# A minibinder for an Actinomadura acyl carrier protein

Target, the acyl carrier protein: MTADAHAAAVGLVLTVLRSVLGEEPALTPGTALFEVPGFDSLALAAVVERLEDELGPVLPDELLVPESFTTPDDIAAVLVAPALRAQHGGVPS

Starting binder, 90 residues: MDEEELLKLYERLLKNNEKLEELIEKLKKEFSEEDQKFVEIYEEAREELAKRFESSSSIEEKLELLKLMYEYDMEEIIRIIIFKRSKRSN

In silico complex, binder last:
């Protein structure tokens, strides 16, 4: 059950997004960041930097693609993928 | 999305393009020739997309053009992020 890990990751992502963008944008986990005022490519770089300041190098180059930054939920999914694998080890496929 | 929201997004993308171009200009000499070529391709594509956005009368087409412009901006900054990581790992 990793719903708690994802929820925690979403909370962190939203916190980081607010620190980069300010409190004015109304952000939810499903908000399309393409439509958010102030979320541009430079904001993406700042978000990546802030997340890695908090968590260490958790964003592998292979997941640094535009699709990973579509919504806060999508960013959170990238953050929990390594932890999910480590936590479940031999999860059946 | 209505036309007013599209125009606001377009204006913001143009402002971001200016900032991104300034960043790339500072890093340009450190890029490989291949990376510089990709940056030129992205910049030319964005200029063409902007021309199409301004000449289009279709809200649906304008939205698709904005999404493409946004994706090119994201591709370019991601390339810069990976470039900076490779410098730090030395």
């Amino acid at each position: 059950m990793t719903a708690d890990a994802h929820a925690a990751a979403v909370g962190l992502v939203l916190t980081v997004l607010r620190s980069v963008l300010g409190e004015e944008p109304a952000l939810t986990p499903g908000t399309a960041l393409f439509e958010v005022p102030g979320f541009d490519s430079l904001a993406l770089a700042a978000v990546v930097e802030r997340l890695e300041d908090e968590l260490g190098p958790v964003l592998p180059d292979e997941l640094l693609v535009p699709e990973s930054f579509t919504t806060p939920d999508d960013i959170a999914a990238v953050l929990v993928a390594p932890a999910l694998r480590a936590q479940h080890g031999g999860v059946p496929s | 999305m209505d036309e007013e929201e599209l125009l606001k997004l377009y204006e913001r993308l143009l402002k971001n393009n200016e900032k991104l171009e300034e960043l790339i200009e500072k890093l340009k000499k450190e890029f490989s020739e291949e990376d510089q070529k990709f940056v030129e391709i992205y910049e030319e594509a964005r200029e063409e997309l902007a021309k199409r956005f301004e000449s289009s009368s279709s809200i649906e087409e304008k939205l698709e053009l904005l999404k493409l412009m946004y994706e090119y901006d994201m591709e370019e900054i991601i390339r810069i992020i990976i470039f900076k990581r490779s410098k730090r790992s030395n």

The site combines a hydrophobic surface (target F34, L44, A45, V48, L64, V65 and P66) with acidic residues (target E35, D40, E52 and D61). Binder helix 3 lies along this surface, while helix 1 reaches target D40, S41 and L42.

All structures and effects on binding here are computed, not measured. Each mutant carries substitutions in the working design, the best binder so far.

## 1. N16D, E75A, I77M, I78L

In binder helix 1, N16 touches target D40 and hydrogen-bonds to S41. In helix 3, E75 meets target P66, I77 meets target S41 and A45, and I78 meets target L64, V65 and P66.

The predicted result is enhanced binding, and this becomes the working design. Binder D16 adds a hydrogen bond to the target S41 backbone, M77 adds target L42 and L44, and L78 adds target L44 and F69. Binder A75 keeps its contact. Together, these gains probably outweigh repulsion between D16 and target D40.

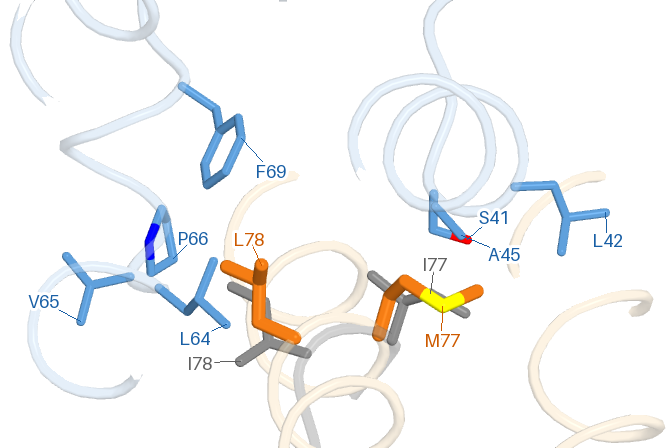
I78L and I77M (old side chains gray, new orange) beside target S41, A45, L64 and F69 (blue). The close-ups each come from a single predicted structure, whose polar contacts are dashed; some don't hold up in repeat predictions, and the text doesn't count them.

## 2. K67V, Y70I, L78M, R85Y

Binder K67 and Y70 rest against target F34, and L78 occupies the patch around target L64. Binder R85 forms salt bridges with target E52 and D61.

With these substitutions, predicted binding is far weaker than for the working design. No reliable bound structure emerges, so the cause is uncertain, although tyrosine cannot replace arginine's charge.

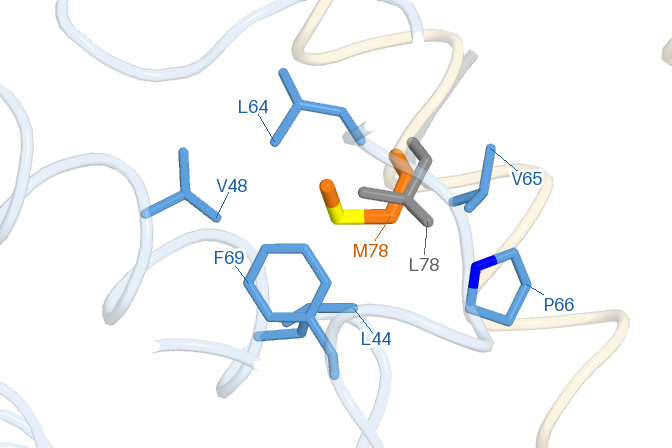
L78M among target L44, L64, V65 and F69.

## 3. L63E, M77A, L78A

Binder L63, in helix 3, touches target F34, while M77 and L78 share target L44.

Computationally, this mutant binds much less favorably than the working design. Binder A77 retains only target S41, A78 retains only target L64, and E63 lies near target E35. Lost hydrophobic packing and charge repulsion probably both contribute.

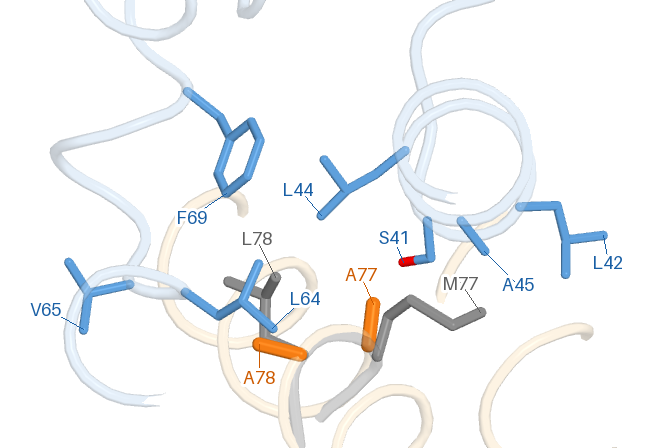
L78A and M77A near target S41, L44 and L64.

## 4. D16N, Y70F, L78F, R85Q

Binder D16 hydrogen-bonds to target S41, Y70 touches target F34, L78 covers the target L64 patch, and R85 pairs with target E52 and D61.

The prediction flags a possible affinity loss. The phenylalanines preserve the old contacts, but N16 loses the backbone hydrogen bond and Q85 offers only a hydrogen bond to target E52. Weaker polar anchoring may be responsible.

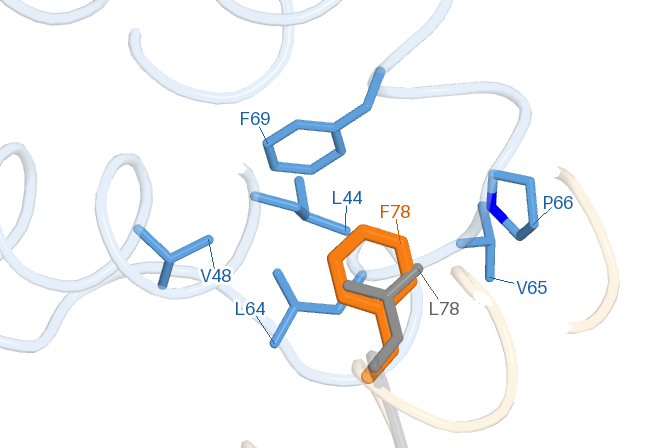
L78F among target L44, L64, P66 and F69.

## 5. D16E, L20E, L63F

Binder D16 hydrogen-bonds to target S41, which binder L20 only grazes. Binder L63 meets target F34.

According to the prediction, this mutant binds worse than the working design. Binder E20 gains a hydrogen bond to target S41 and F63 keeps its contact, but E16 loses its bonds to that serine. Glutamate may be too long for position 16.

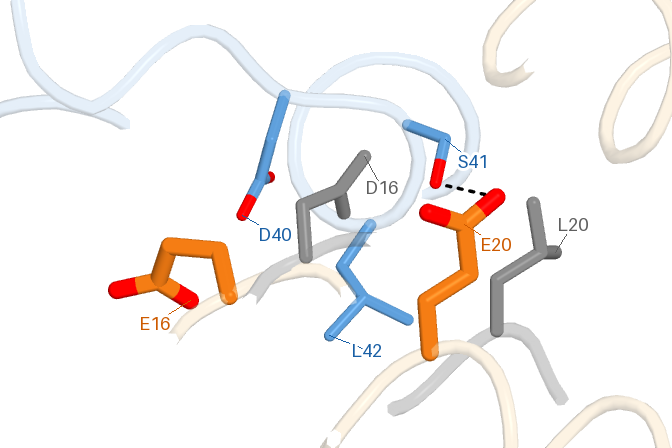
D16E and L20E near target D40, S41 and L42.

## 6. L63H, M74F

Binder L63 touches target F34. Binder M74, midway along helix 3, contacts target D40, S41, L44 and P66.

Modelled binding improves, making this the working design. Binder F74 gives up target P66 but reaches target F34 and F39, while H63 hydrogen-bonds to target E35. Aromatic packing, the new bond or both could explain the gain.

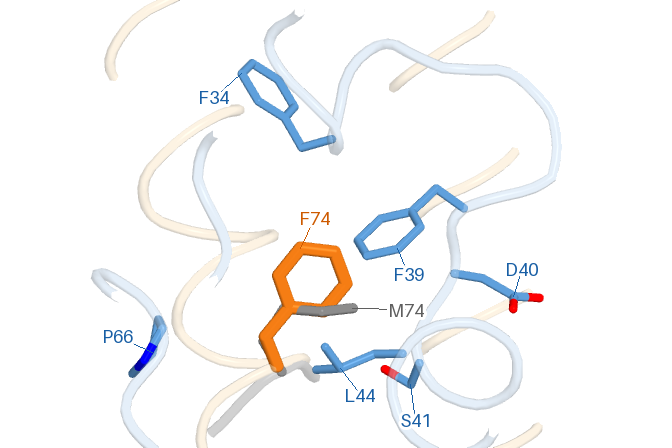
M74F among target F34, F39, S41 and L44.

## 7. L23I, F38D, E71S

Binder L23 (helix 1) and F38 (helix 2) make no consistent target contact. Binder E71 (helix 3) touches target P66.

What follows is a predicted enhancement, and all three substitutions join the working design. Binder I23 and S71 merely brush target L42 and P66, respectively, and D38 stays off the interface. The contacts do not explain the gain.

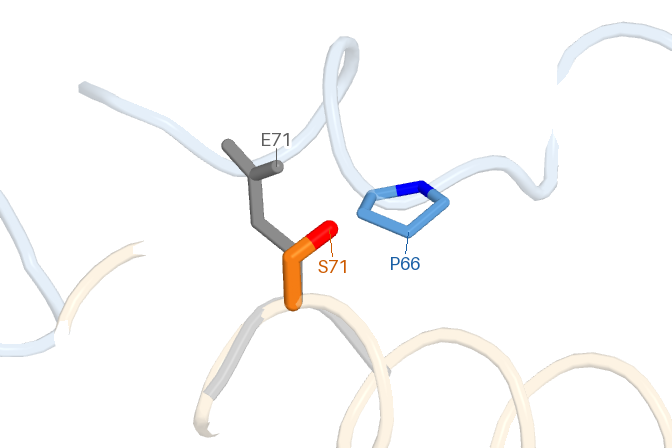
E71S beside target P66.

## 8. L9Y, R12Y, F74L, L78F

In binder helix 1, L9 touches target E35 and R12 touches target P37. Binder F74 meets target F34 and F39, and L78 covers the target L64 patch.

With these in place, computed binding is far weaker than for the working design. Both tyrosines form hydrogen bonds, but L74 loses the target's aromatic rings and binder H63 loses its bond to target E35. These losses seem to dominate, although F78 may also fit poorly.

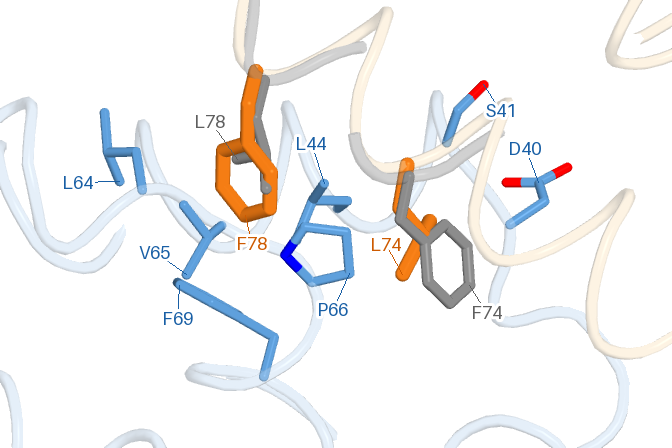
L78F and F74L near target S41, L44, P66 and F69.

## 9. M1Q, K19Q, F74Y

The binder's terminal M1 touches target E35, K19 forms a salt bridge with target D40, and F74 lies against target F34 and F39.

Computationally, this mutant compares unfavorably with the working design. Binder Y74 keeps the ring contacts and hydrogen-bonds to the target F39 backbone, but Q1 disengages and Q19 loses the salt bridge. Those losses, or the cost of burying a hydroxyl, may explain the result.

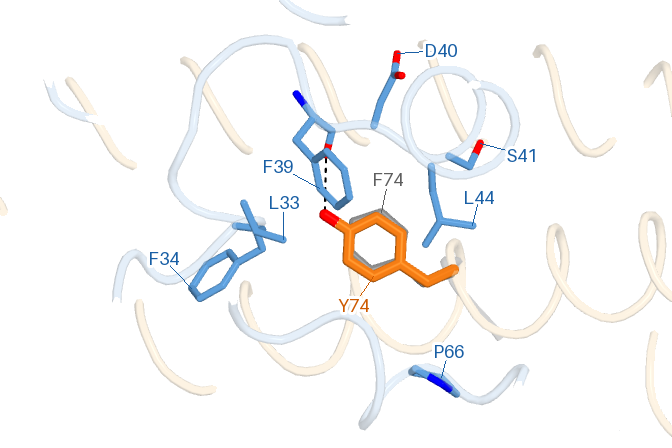
F74Y among target F34, F39, D40 and L44.

## 10. Y70I, F74N, M77Y

Binder Y70 and F74 share target F34, while M77 rests against target S41 and A45.

The calculation flags a possible large affinity loss. Binder I70 keeps its contact and Y77 trades target A45 for L42, but N74 reaches only target L44 and P66. A small polar amide probably suits this hydrophobic spot poorly.

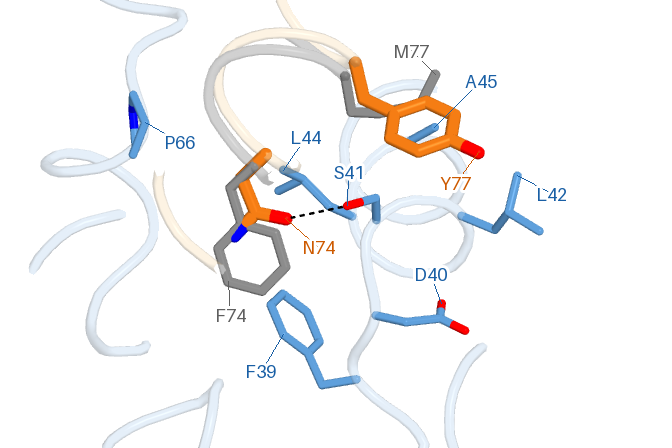
F74N and M77Y near target F39, S41, L44 and A45.

## 11. D16R, D73A, M77R

All three binder positions adjoin target S41: D16 hydrogen-bonds to it, D73 skims it and M77 leans against it.

The mutant is predicted to bind far worse than the working design, and its placement is unreliable. Bulky arginines may crowd the serine, despite the acidic surface nearby.

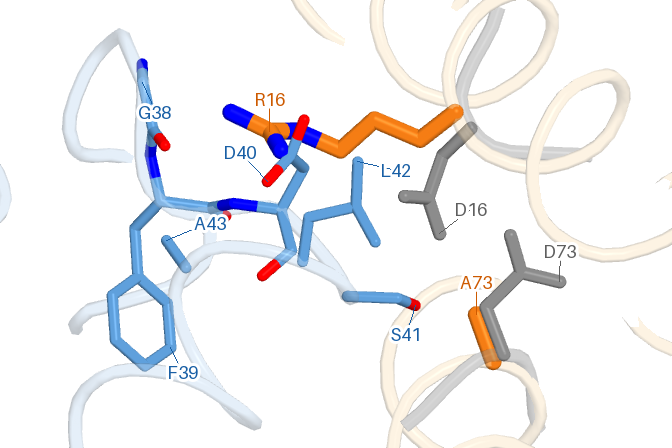
D16R and D73A, overlaid on the earlier design's pose, near target D40, S41 and L42.

## 12. Y70F, F74L

Binder Y70 touches target F34, and F74 spans target F34, F39, D40, S41 and L44.

Predicted binding regresses from the working design. Binder F70 adds target F39, but L74 contacts only target L44 and P66, and H63 loses its hydrogen bond. Position 74 appears to need a ring's reach as well as hydrophobicity, though the hydroxyl lost at 70 could also matter.

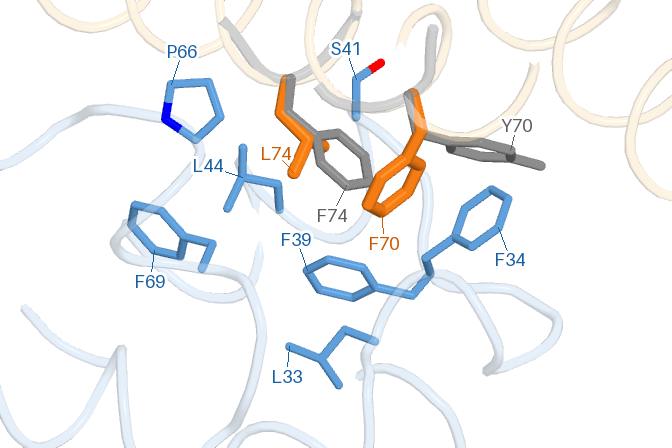
F74L and Y70F near target F34, F39, L44 and P66.

## 13. D16N, L78V, I81Y

Binder D16 hydrogen-bonds to target S41, L78 covers the target L64 patch, and I81 meets target A45 and V48.

The computed consequence is severely impaired binding, with no dependable complex to inspect. Valine may underfill its patch while tyrosine crowds the neighboring one.

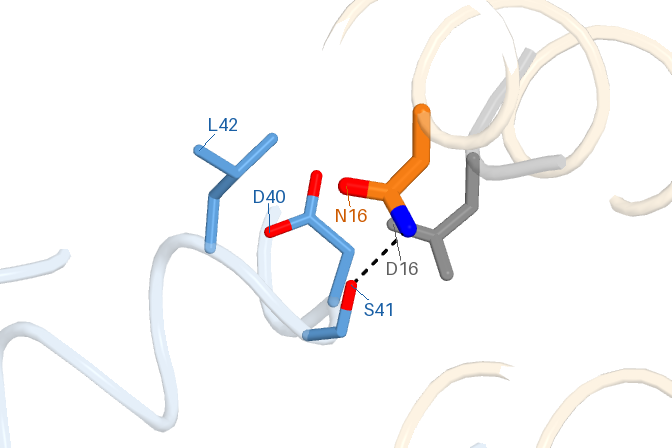
D16N beside target D40, S41 and L42.

## 14. D16R, K67R, S71V

Binder D16 hydrogen-bonds to target S41 beside D40, K67 touches target F34, and S71 grazes target P66.

With these substitutions, binding is expected to be far weaker than for the working design. Binder R67 and V71 keep their neighbors. Binder R16 forms a salt bridge with target D40 but loses target S41, and binder K19 loses its own bridge. The new charge pair apparently just replaces an existing one, at the cost of the hydrogen bonds from position 16.

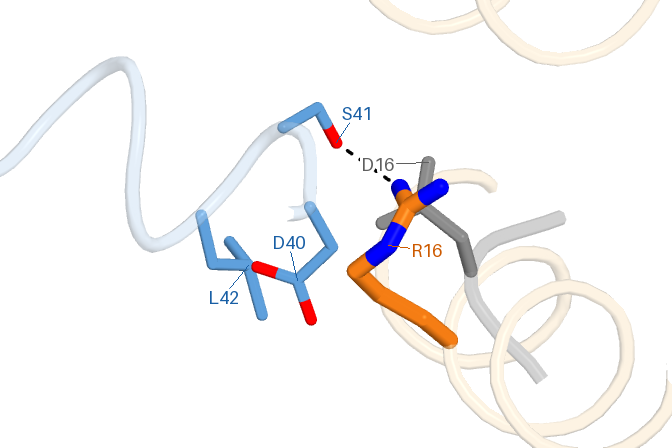
D16R beside target D40, S41 and L42.

## 15. L9K, L66H, M77L, L78M

Binder L9 touches target E35, L66 brushes target F34, M77 meets target S41 and A45, and L78 covers the target L64 patch.

Computationally, this mutant binds far less favorably than the working design. No trustworthy pose is available to explain why. Side-chain shape at 77 and 78 may matter, or polar residues at 9 and 66 may unsettle the binder's fold.

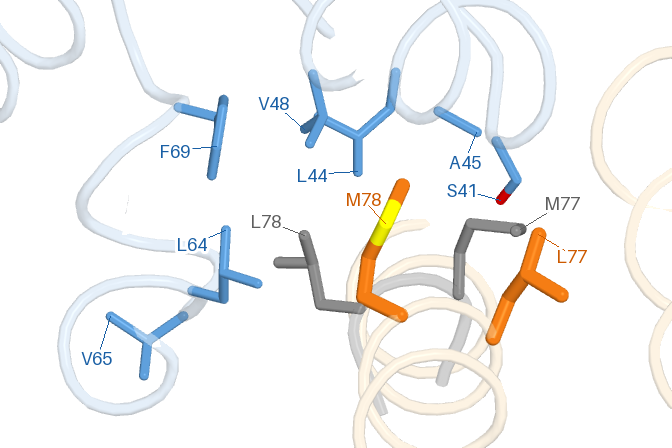
L78M and M77L, overlaid on the earlier design's pose, near target S41, L44, A45 and L64.

## 16. L78R, R85Q

Binder L78 sits among target L44, L64, V65, P66 and F69, while R85 pairs with target E52 and D61.

The prediction flags a possible large drop in affinity and leaves the bound arrangement unresolved. Plausibly, R78 forces a charge into a hydrophobic patch while Q85 forfeits the salt bridges.

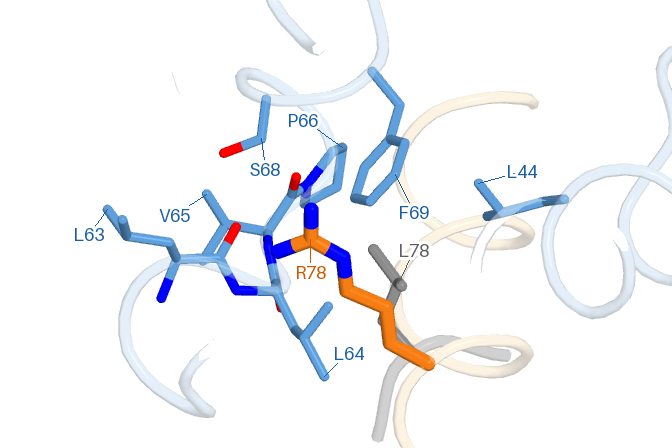
L78R, overlaid on the earlier design's pose, among target L44, L64, P66 and F69.

## What the target wants

The best design is mutant 7, predicted to bind far better than the start. It carries N16D, L23I, F38D, L63H, E71S, M74F, E75A, I77M and I78L.

Final binder: MDEEELLKLYERLLKDNEKLEEIIEKLKKEFSEEDQKDVEIYEEAREELAKRFESSSSIEEKHELLKLMYSYDFAEMLRIIIFKRSKRSN

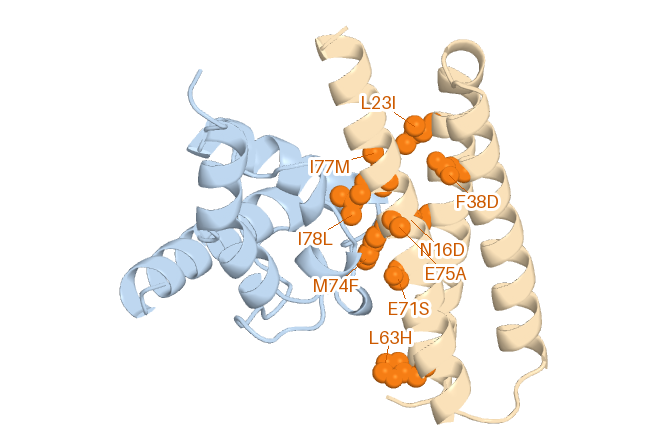
The final complex, with the target pale blue, the binder pale orange and side chains changed from the start as orange spheres.

The predictions favor a hydrophobic face on binder helix 3: phenylalanine at 74 against target F34 and F39, methionine at 77 over target S41 and A45, leucine at 78 in the target L64 patch, and isoleucine at 81 against target V48.

Around this face, they favor polar anchors: a short hydrogen-bond acceptor, aspartate, at 16 for target S41, lysine at 19 for target D40, histidine at 63 for target E35, and arginine at 85 for target E52 and D61.

They disfavor mutants that remove the ring at 74, shrink or charge 77 and 78, lengthen 16, or neutralize 19 or 85. Positive charge is not automatically rewarded on this acidic target. Because every mutant combines substitutions, each single-position preference remains an inference.